# A nanobody against a Phytomonas Trm112p-like protein, mutation by mutation

The starting design was a 116-residue nanobody that sat with all three CDRs and part of its framework against a Trm112p-like protein from an unclassified Phytomonas. Structures and changes in binding were all predicted by computation, and none was measured.

Target sequence: MRLLTHNFIACLRCEAFPLEINASEVKIIPLEFDTEFTRCMLARIEWSYFLKAYQALQAKHDIVHSGNECGSFSFPESLEAADLSDDSELLHALHYAMNMVDVKSGVLRCSACETTYEINDFIPNFVLEGGK

Starting nanobody: EVQLVESGGGLVQAGGSLRLSCAASGSDYIILAMGWYRQAPGKQRVVVASIMSVGRAYYSNSVKGRFTISRDNAKNTVYLQMNSLKPEDTAVYYCWLFSINDREYWGQGTQVTVSS

A model of the two together, with the target as the first chain:
């Protein structure tokens, strides 16, 4: 699960957002830099929730910090006045954090109703108990 | 492969209303977001509105308060209610879908024309 994708997922039972990530394995998956996609997705995510999730992964998983030179970049709390030009270090770091940081294994947990969703081989499982 | 089927475009007078719909079909996938872009003559395609699977909506400043996006997850369908239409809203409107496999999908577009 790309870290970008987490910001599009809510609990299927109670619609609480965001879900807590408990990652057991994180990978850095190289992707070609796409400035248009990165800017487009940045306008659609909740930045405060994205930043908290990214910082939590950085703290727990050394590969997030050291797996790429962008891993040491410090993000601002607000992007409202940020320079998102094609050549900016910020936009490159956003591409890394959003598109290249990938949760291979772990659990998504709803803090409201405690429902869990397993992440196996990069894919969250949304099949609920008693599934049809 | 995902297919998007758009409907509801047409000609309307300024101050009028239209409702666009877009149904998604295809192979098994999880939809993360759906939405609408538009392309006016001689301009780039720009976002109009989008909605996450959880119902969180985004609107561009030019349509905020006039347009309402909604979804029916059971039908994999997104709707755009366009009220108080202006000549500036004249464009080809494209359905957009973002999936869990990090792919974007686009509809063929539907023409909306707002006459003064």
């Amino acid at each position: 699960m790309r870290l970008l994708t987490h910001n599009f997922i809510a609990c299927l039972r109670c619609e609480a957002f965001p879900l807590e990530i408990n990652a057991s394995e994180v990978k850095i998956i190289p992707l070609e830099f796409d400035t248009e996609f990165t800017r487009c997705m940045l306008a659609r995510i909740e930045w405060s929730y994205f930043l908290k999730a990214y910082q939590a992964l950085q703290a727990k998983h050394d590969i997030v910090h050291s797996g790429n030179e962008c891993g040491s970049f410090s993000f601002p709390e607000s992007l409202e006045a940020a320079d998102l030009s094609d050549d900016s270090e910020l936009l490159h770091a956003l591409h890394y954090a959003m598109n290249m940081v990938d949760v291979k294994s772990g659990v998504l947990r709803c803090s409201a109703c405690e429902t869990t969703y397993e992440i196996n081989d990069f894919i969250p499982n949304f099949v609920l108990e008693g599934g049809k | 492969e995902v297919q998007l089927v758009e409907s509801g475009g047409g000609l309307v007078q300024a101050g009028g209303s239209l409702r666009l719909s877009c149904a998604a079909s295809g192979s098994d996938y999880i939809i993360l977001a759906m939405g609408w872009y538009r392309q006016a003559p001689g301009k780039q395609r720009v976002v109009v509105a989008s909605i996450m699977s959880v119902g969180r909506a985004y609107y561009s400043n030019s349509v905020k308060g006039r347009f309402t996006i909604s979804r029916d997850n059971a039908k994999n369908t997104v709707y755009l209610q366009m009220n108080s239409l202006k000549p500036e809203d004249t464009a080809v409107y494209y359905c957009w879908l973002f999936s869990i496999n990090d792919r974007e999908y686009w509809g063929q577009g539907t023409q909306v024309t707002v006459s003064s």

Numbering runs sequentially along each chain, without an antibody scheme. The nanobody's Leu32, Ala33, Met52 and Phe98 gathered around Phe8, on a target helix. Its Tyr37, Val47, Ser50 and Trp96 lay against target Arg44, while Ile30 and Ile100 met target Phe126. In CDR3, Asp102 formed a salt bridge with target Arg2 and a hydrogen bond with Thr5.

## Step 1: Y58K

Y58K in CDR2 raised computed binding. The tyrosine had only grazed target Ala43, whereas lysine lay along target Arg44 and hydrogen-bonded to the Ile45 backbone. A flexible chain ending in a hydrogen-bond donor probably reached that backbone more easily than a rigid ring. Lys58 was carried forward.

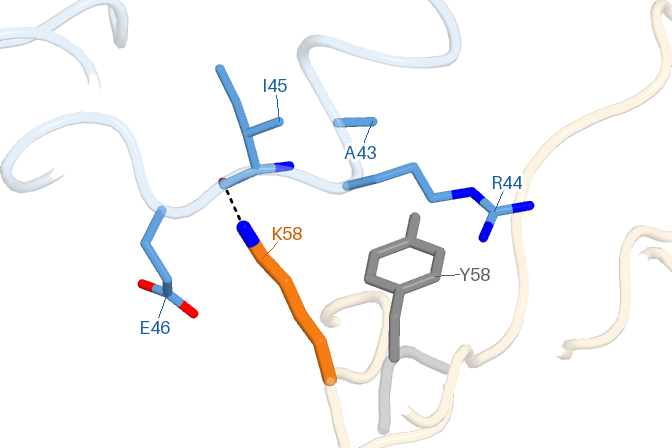
Y58K beside target Arg44, Ile45 and Glu46, with the old side chain gray, the new one orange and target residues blue. In every panel, a dashed line is a polar contact in that particular model; the text counts only contacts that most of the models share.

## Step 2: L32M and V54I

With L32M and V54I, the design ranked lower than the running best. Leu32 in CDR1 had rested on target Phe8, and Val54 in CDR2 on target Ala10 and Glu15. The variant could not be placed reliably, so contacts could not explain why these conservative swaps lost ground.

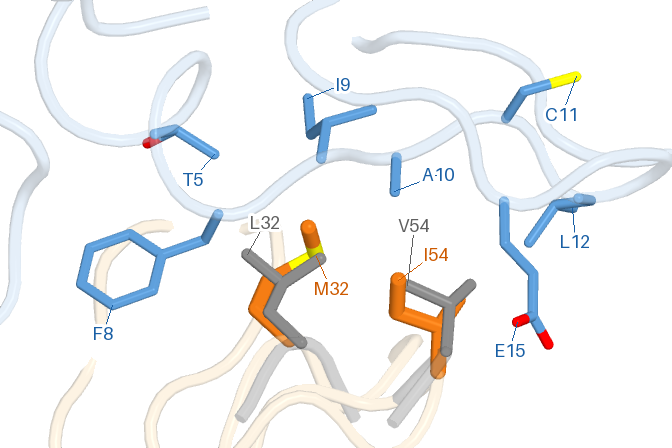
L32M and V54I with target Phe8, Ala10 and Glu15.

## Step 3: K58W and F98D

K58W together with F98D ranked far worse, and the binding position became uncertain. Lys58 had bonded to the target backbone, and Phe98 in CDR3 had covered target Phe8 and Met41. Putting a charge against those hydrophobic residues was plausibly costly, though the tryptophan may have contributed.

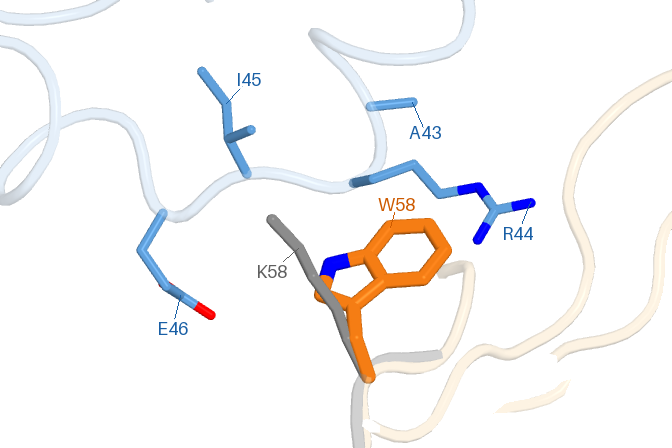
K58W near target Arg44 and Ile45, with the variant laid onto the earlier design's pose.

## Step 4: K58E

Computed binding went down with K58E. No trustworthy placement emerged, but glutamate cannot donate the hydrogen bond that lysine had made to the backbone of target Ile45. Its negative charge might also have been unwelcome near target Glu46.

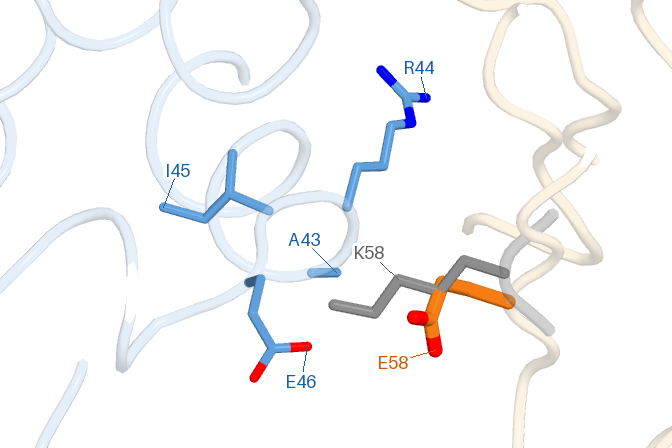
K58E with target Arg44, Ile45 and Glu46.

## Step 5: S50R and R56Y

The modelled interaction got much weaker with S50R and R56Y, both in CDR2. Ser50 had brushed target Arg44, and Arg56 had leaned on target Phe17. An arginine at 50 could have crowded and repelled Arg44, but the complex was too uncertain to confirm that.

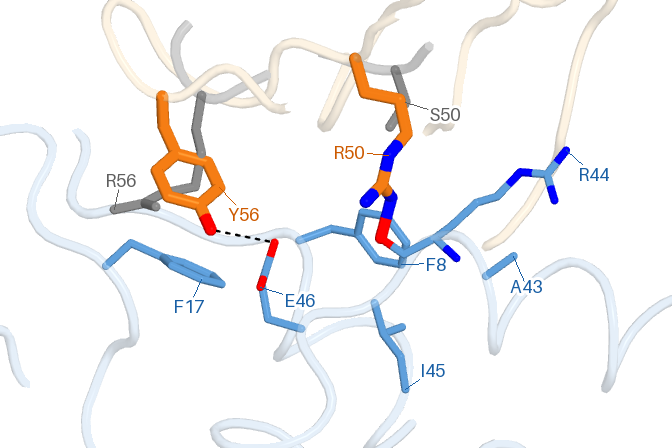
S50R and R56Y among target Phe17, Arg44 and Glu46.

## Step 6: F98Y and E104T

F98Y plus E104T made the modelled interface deteriorate. Tyr98 kept target Phe8 but lost Met41, and the shorter Thr104 only skimmed target Phe37 and Met41, where the glutamate had rested. Both CDR3 mutations thinned the coverage of this hydrophobic patch, so either could have been responsible.

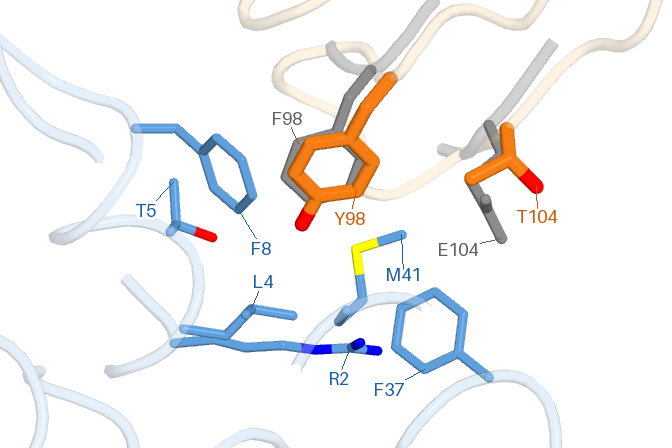
F98Y and E104T facing target Phe8, Phe37 and Met41.

## Step 7: A33I

A33I in CDR1 ranked higher. Both alanine and isoleucine touched target Phe8, but the larger side chain presumably filled more space against the ring. The nanobody's Ile30 also regained a contact with target Phe126 that had lapsed in step 1. Ile33 joined the running best.

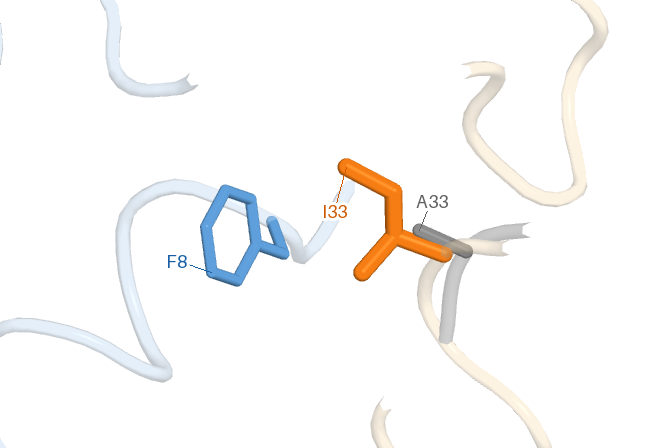
A33I next to target Phe8.

## Step 8: S53R and D102E

Computed binding rose sharply with S53R and D102E, and both were kept. Ser53 in CDR2 had made no consistent contact, and arginine only grazed target Leu12.

Glu102 retained the salt bridge to target Arg2 and the hydrogen bond to Thr5, adding a bond to the Arg2 backbone and packing against Met1 and Thr5. Its extra methylene seemed to help it reach the target's N-terminus, despite the like charge of the target's own Asp102 nearby. The contacts pointed to Glu102, but the gain belonged to the pair.

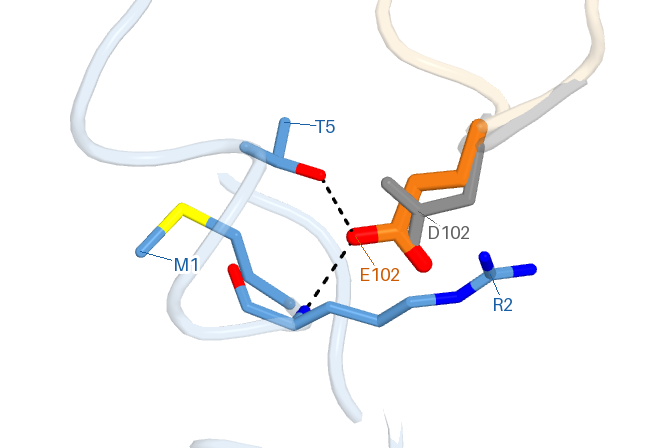
D102E beside target Met1, Arg2 and Thr5.

## Step 9: E102T

E102T ranked far lower. Threonine still touched target Arg2, but the salt bridge, the hydrogen bonds and the packing against target Met1 and Thr5 disappeared. A short, neutral side chain apparently could not replace the glutamate's reach and charge.

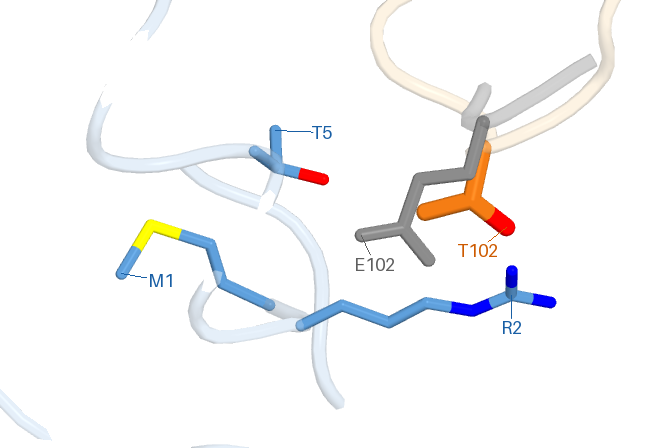
E102T with target Met1, Arg2 and Thr5.

## Step 10: S50L and R53Y

The combination of S50L and R53Y weakened the modelled interaction. Tyr53 sat more firmly on target Leu12 than arginine had, but Leu50 lacked the hydrogen bond that serine by then made to target Arg44. The nanobody's Lys58 also slipped off Arg44, while its Glu104 gained a salt bridge there. These mixed changes singled out neither mutation.

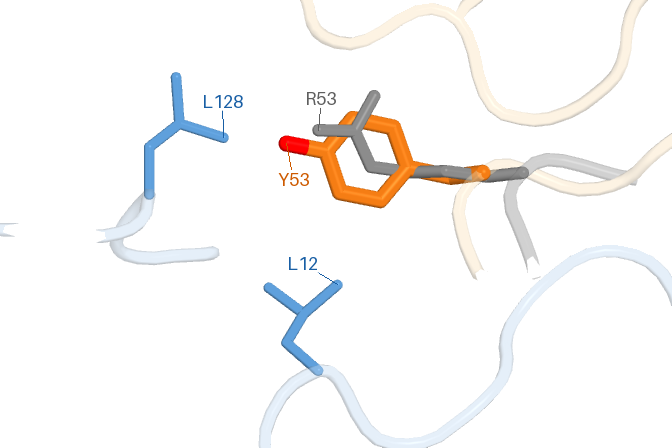
R53Y near target Leu12 and Leu128.

## Step 11: F98I

F98I lowered computed binding. In the running best, the phenylalanine spanned target Phe8 and Phe37, while isoleucine reached only Phe8. Hydrophobicity alone seemed insufficient here, and the length and flat shape of the ring probably mattered.

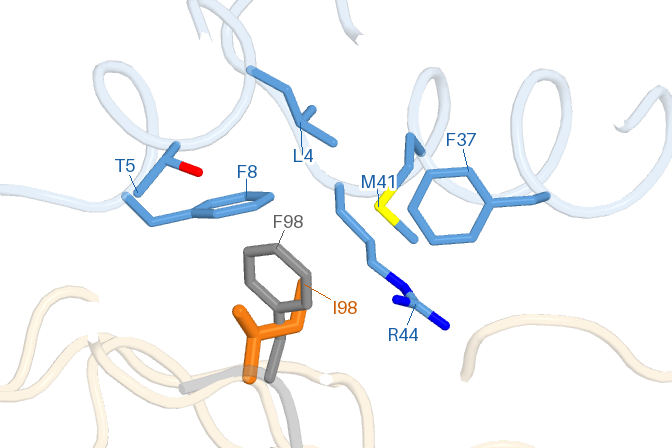
F98I among target Phe8, Phe37 and Met41.

## Step 12: L32N and E102L

L32N paired with E102L ranked much worse and left the complex poorly defined. Leu32 had nestled against target Phe8 and Ile9, an unpromising setting for a polar amide. Leucine at 102 could not reproduce the glutamate's bonds to target Arg2 and Thr5. Both swaps plausibly hurt.

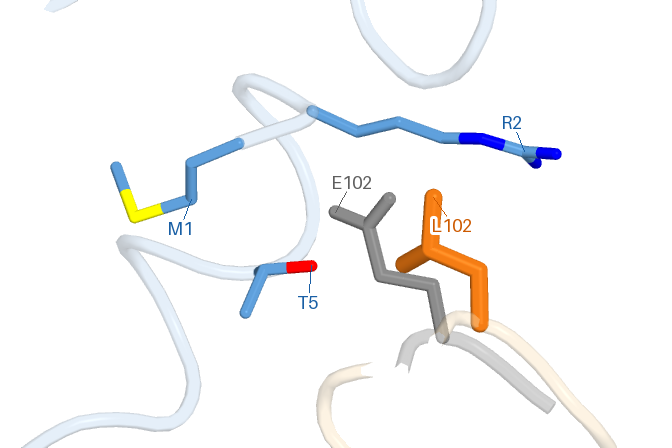
E102L with target Met1, Arg2 and Thr5.

## Step 13: R56Y and E102D

The modelled interface deteriorated with R56Y and E102D. Position 56 traded its contact with target Phe17 for packing and a hydrogen bond with target Glu46. The aspartate kept the Arg2 salt bridge and Thr5 hydrogen bond but no longer packed against target Met1 or Thr5. That fitted a preference for the longer acid, without isolating it.

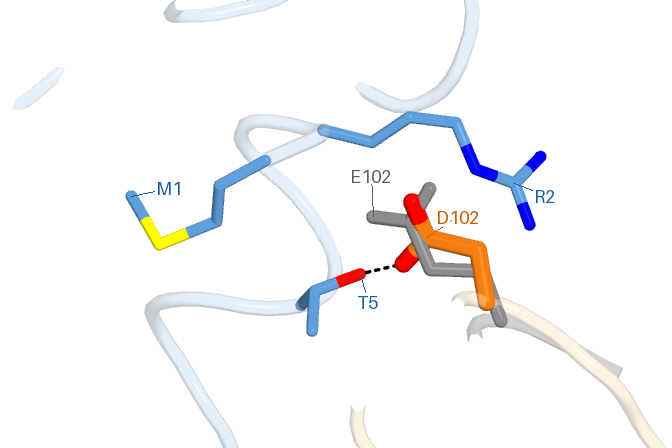
E102D facing target Met1, Arg2 and Thr5.

## Step 14: K58Q and F98W

Computed binding fell with K58Q and F98W. Lys58 had by then formed a salt bridge with target Glu46. Glutamine offered only a hydrogen bond there and let go of target Arg44 and Ile45. Trp98 added contacts with target Leu4 and Thr5, but the nanobody's Glu102 lost its salt bridge to target Arg2. The lost charge pairs may have outweighed the bigger ring's extra contacts.

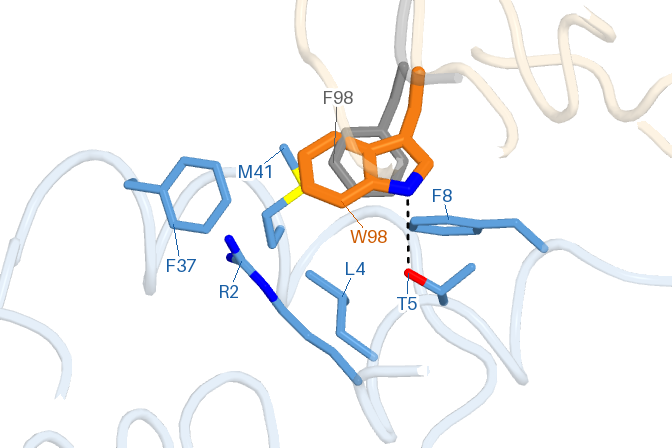
F98W among target Leu4, Thr5, Phe8 and Phe37.

## Step 15: S50G

S50G left computed binding about the same. Glycine gave up the serine's hydrogen bond and packing with target Arg44, while the framework's Tyr37 and Val47 picked up contacts with target Cys40 and Ala43, respectively. The serine's bond was perhaps worth little, or was compensated. The running best kept Ser50.

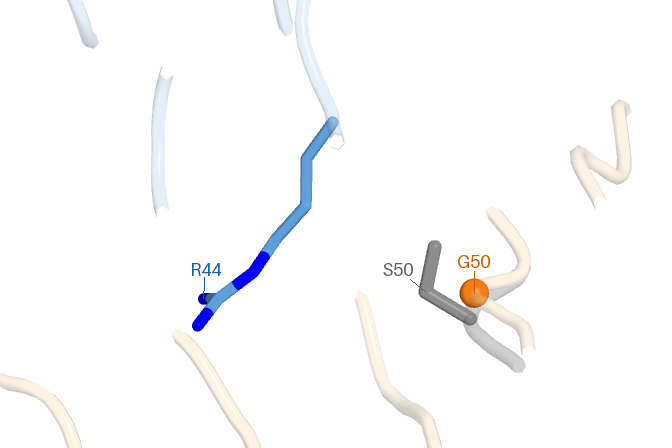
S50G beside target Arg44.

## Step 16: F98E

F98E made the modelled interaction far weaker. Glutamate gained a salt bridge to target Arg2 and a hydrogen bond to Thr5, and still touched Phe8. However, it lost target Phe37, and the nanobody's Trp96 came off target Met41. The new polar bonds probably could not pay for a charge in this hydrophobic cluster.

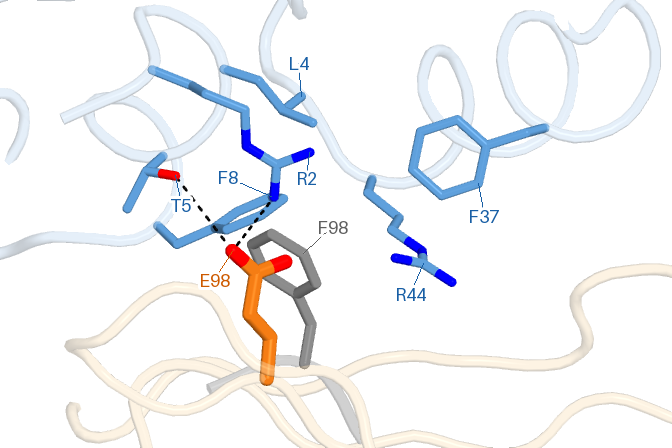
F98E near target Arg2, Thr5, Phe8 and Phe37.

## Step 17: L32I and M52T

With L32I and M52T, the modelled interface improved. Ile32 held on to target Phe8 and Ile9 and added Thr5, and the neighboring Ile30 gained target Leu12 and Leu128. In CDR2, Thr52 only brushed target Phe8, where methionine had covered both Phe8 and Phe17, and Lys58 lost its bond to the target Ile45 backbone. CDR1 may have settled more snugly, though neither mutation was tested alone. Both were carried forward.

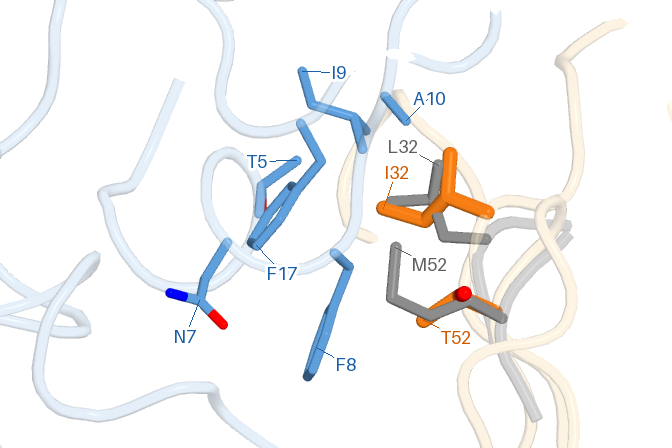
L32I and M52T with target Thr5, Phe8, Ile9 and Phe17.

## Step 18: I33E and R56L

I33E with R56L ranked far below the running best. Arg56 had by then been hydrogen-bonding to target Asn7 and forming a salt bridge with Glu46, and leucine retained only the contact with target Phe17. Glu33 gained a salt bridge to target Arg44 but put a charge against Phe8, and the adjacent Ile32 lost target Thr5 and Ile9. Either mutation could have driven the drop.

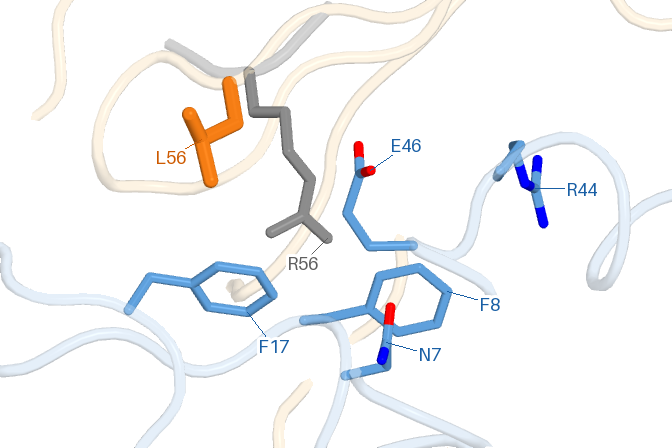
R56L among target Asn7, Phe17 and Glu46.

## The resulting design

The best design overall came from step 17 and carried L32I, A33I, M52T, S53R, Y58K and D102E. It ranked far better than the start, with a confidently predicted interface.

Final sequence: EVQLVESGGGLVQAGGSLRLSCAASGSDYIIIIMGWYRQAPGKQRVVVASITRVGRAKYSNSVKGRFTISRDNAKNTVYLQMNSLKPEDTAVYYCWLFSINEREYWGQGTQVTVSS

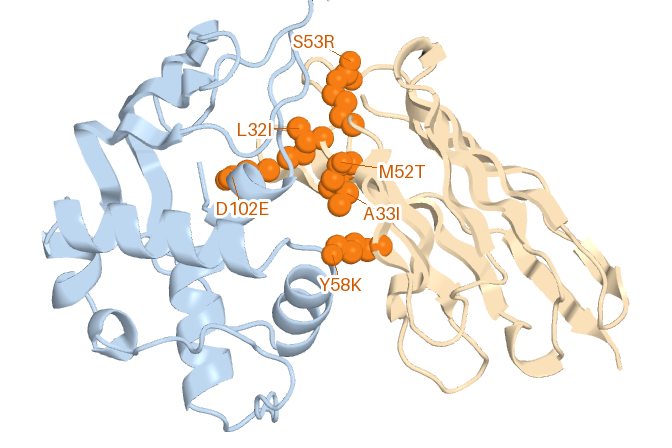
The whole final complex, with the target pale blue, the nanobody pale orange and side chains that differ from the start as orange spheres.

## What this target wants from a binder

The predictions favored a hydrophobic center around target Phe8, supplied by the nanobody's Ile32, Ile33 and Phe98. Every variant that replaced Phe98 ranked lower, most steeply those with an acid there. The binder's Ile30 and Ile100 covered target Phe126, and its Trp96 covered Met41, although these positions were never varied.

Around that center, the models favored long charged side chains on the binder: Glu102 for target Arg2 and Thr5, Lys58 for Arg44 and Glu46, and, on evidence from paired mutations only, Arg56 for Asn7 and Glu46. Position 50 tolerated serine or glycine, while bulkier residues appeared only in pairs that ranked worse.

The predictions argued against a short, neutral residue at 102, an acid at 58, and charges against target Phe8, even when they brought a new salt bridge.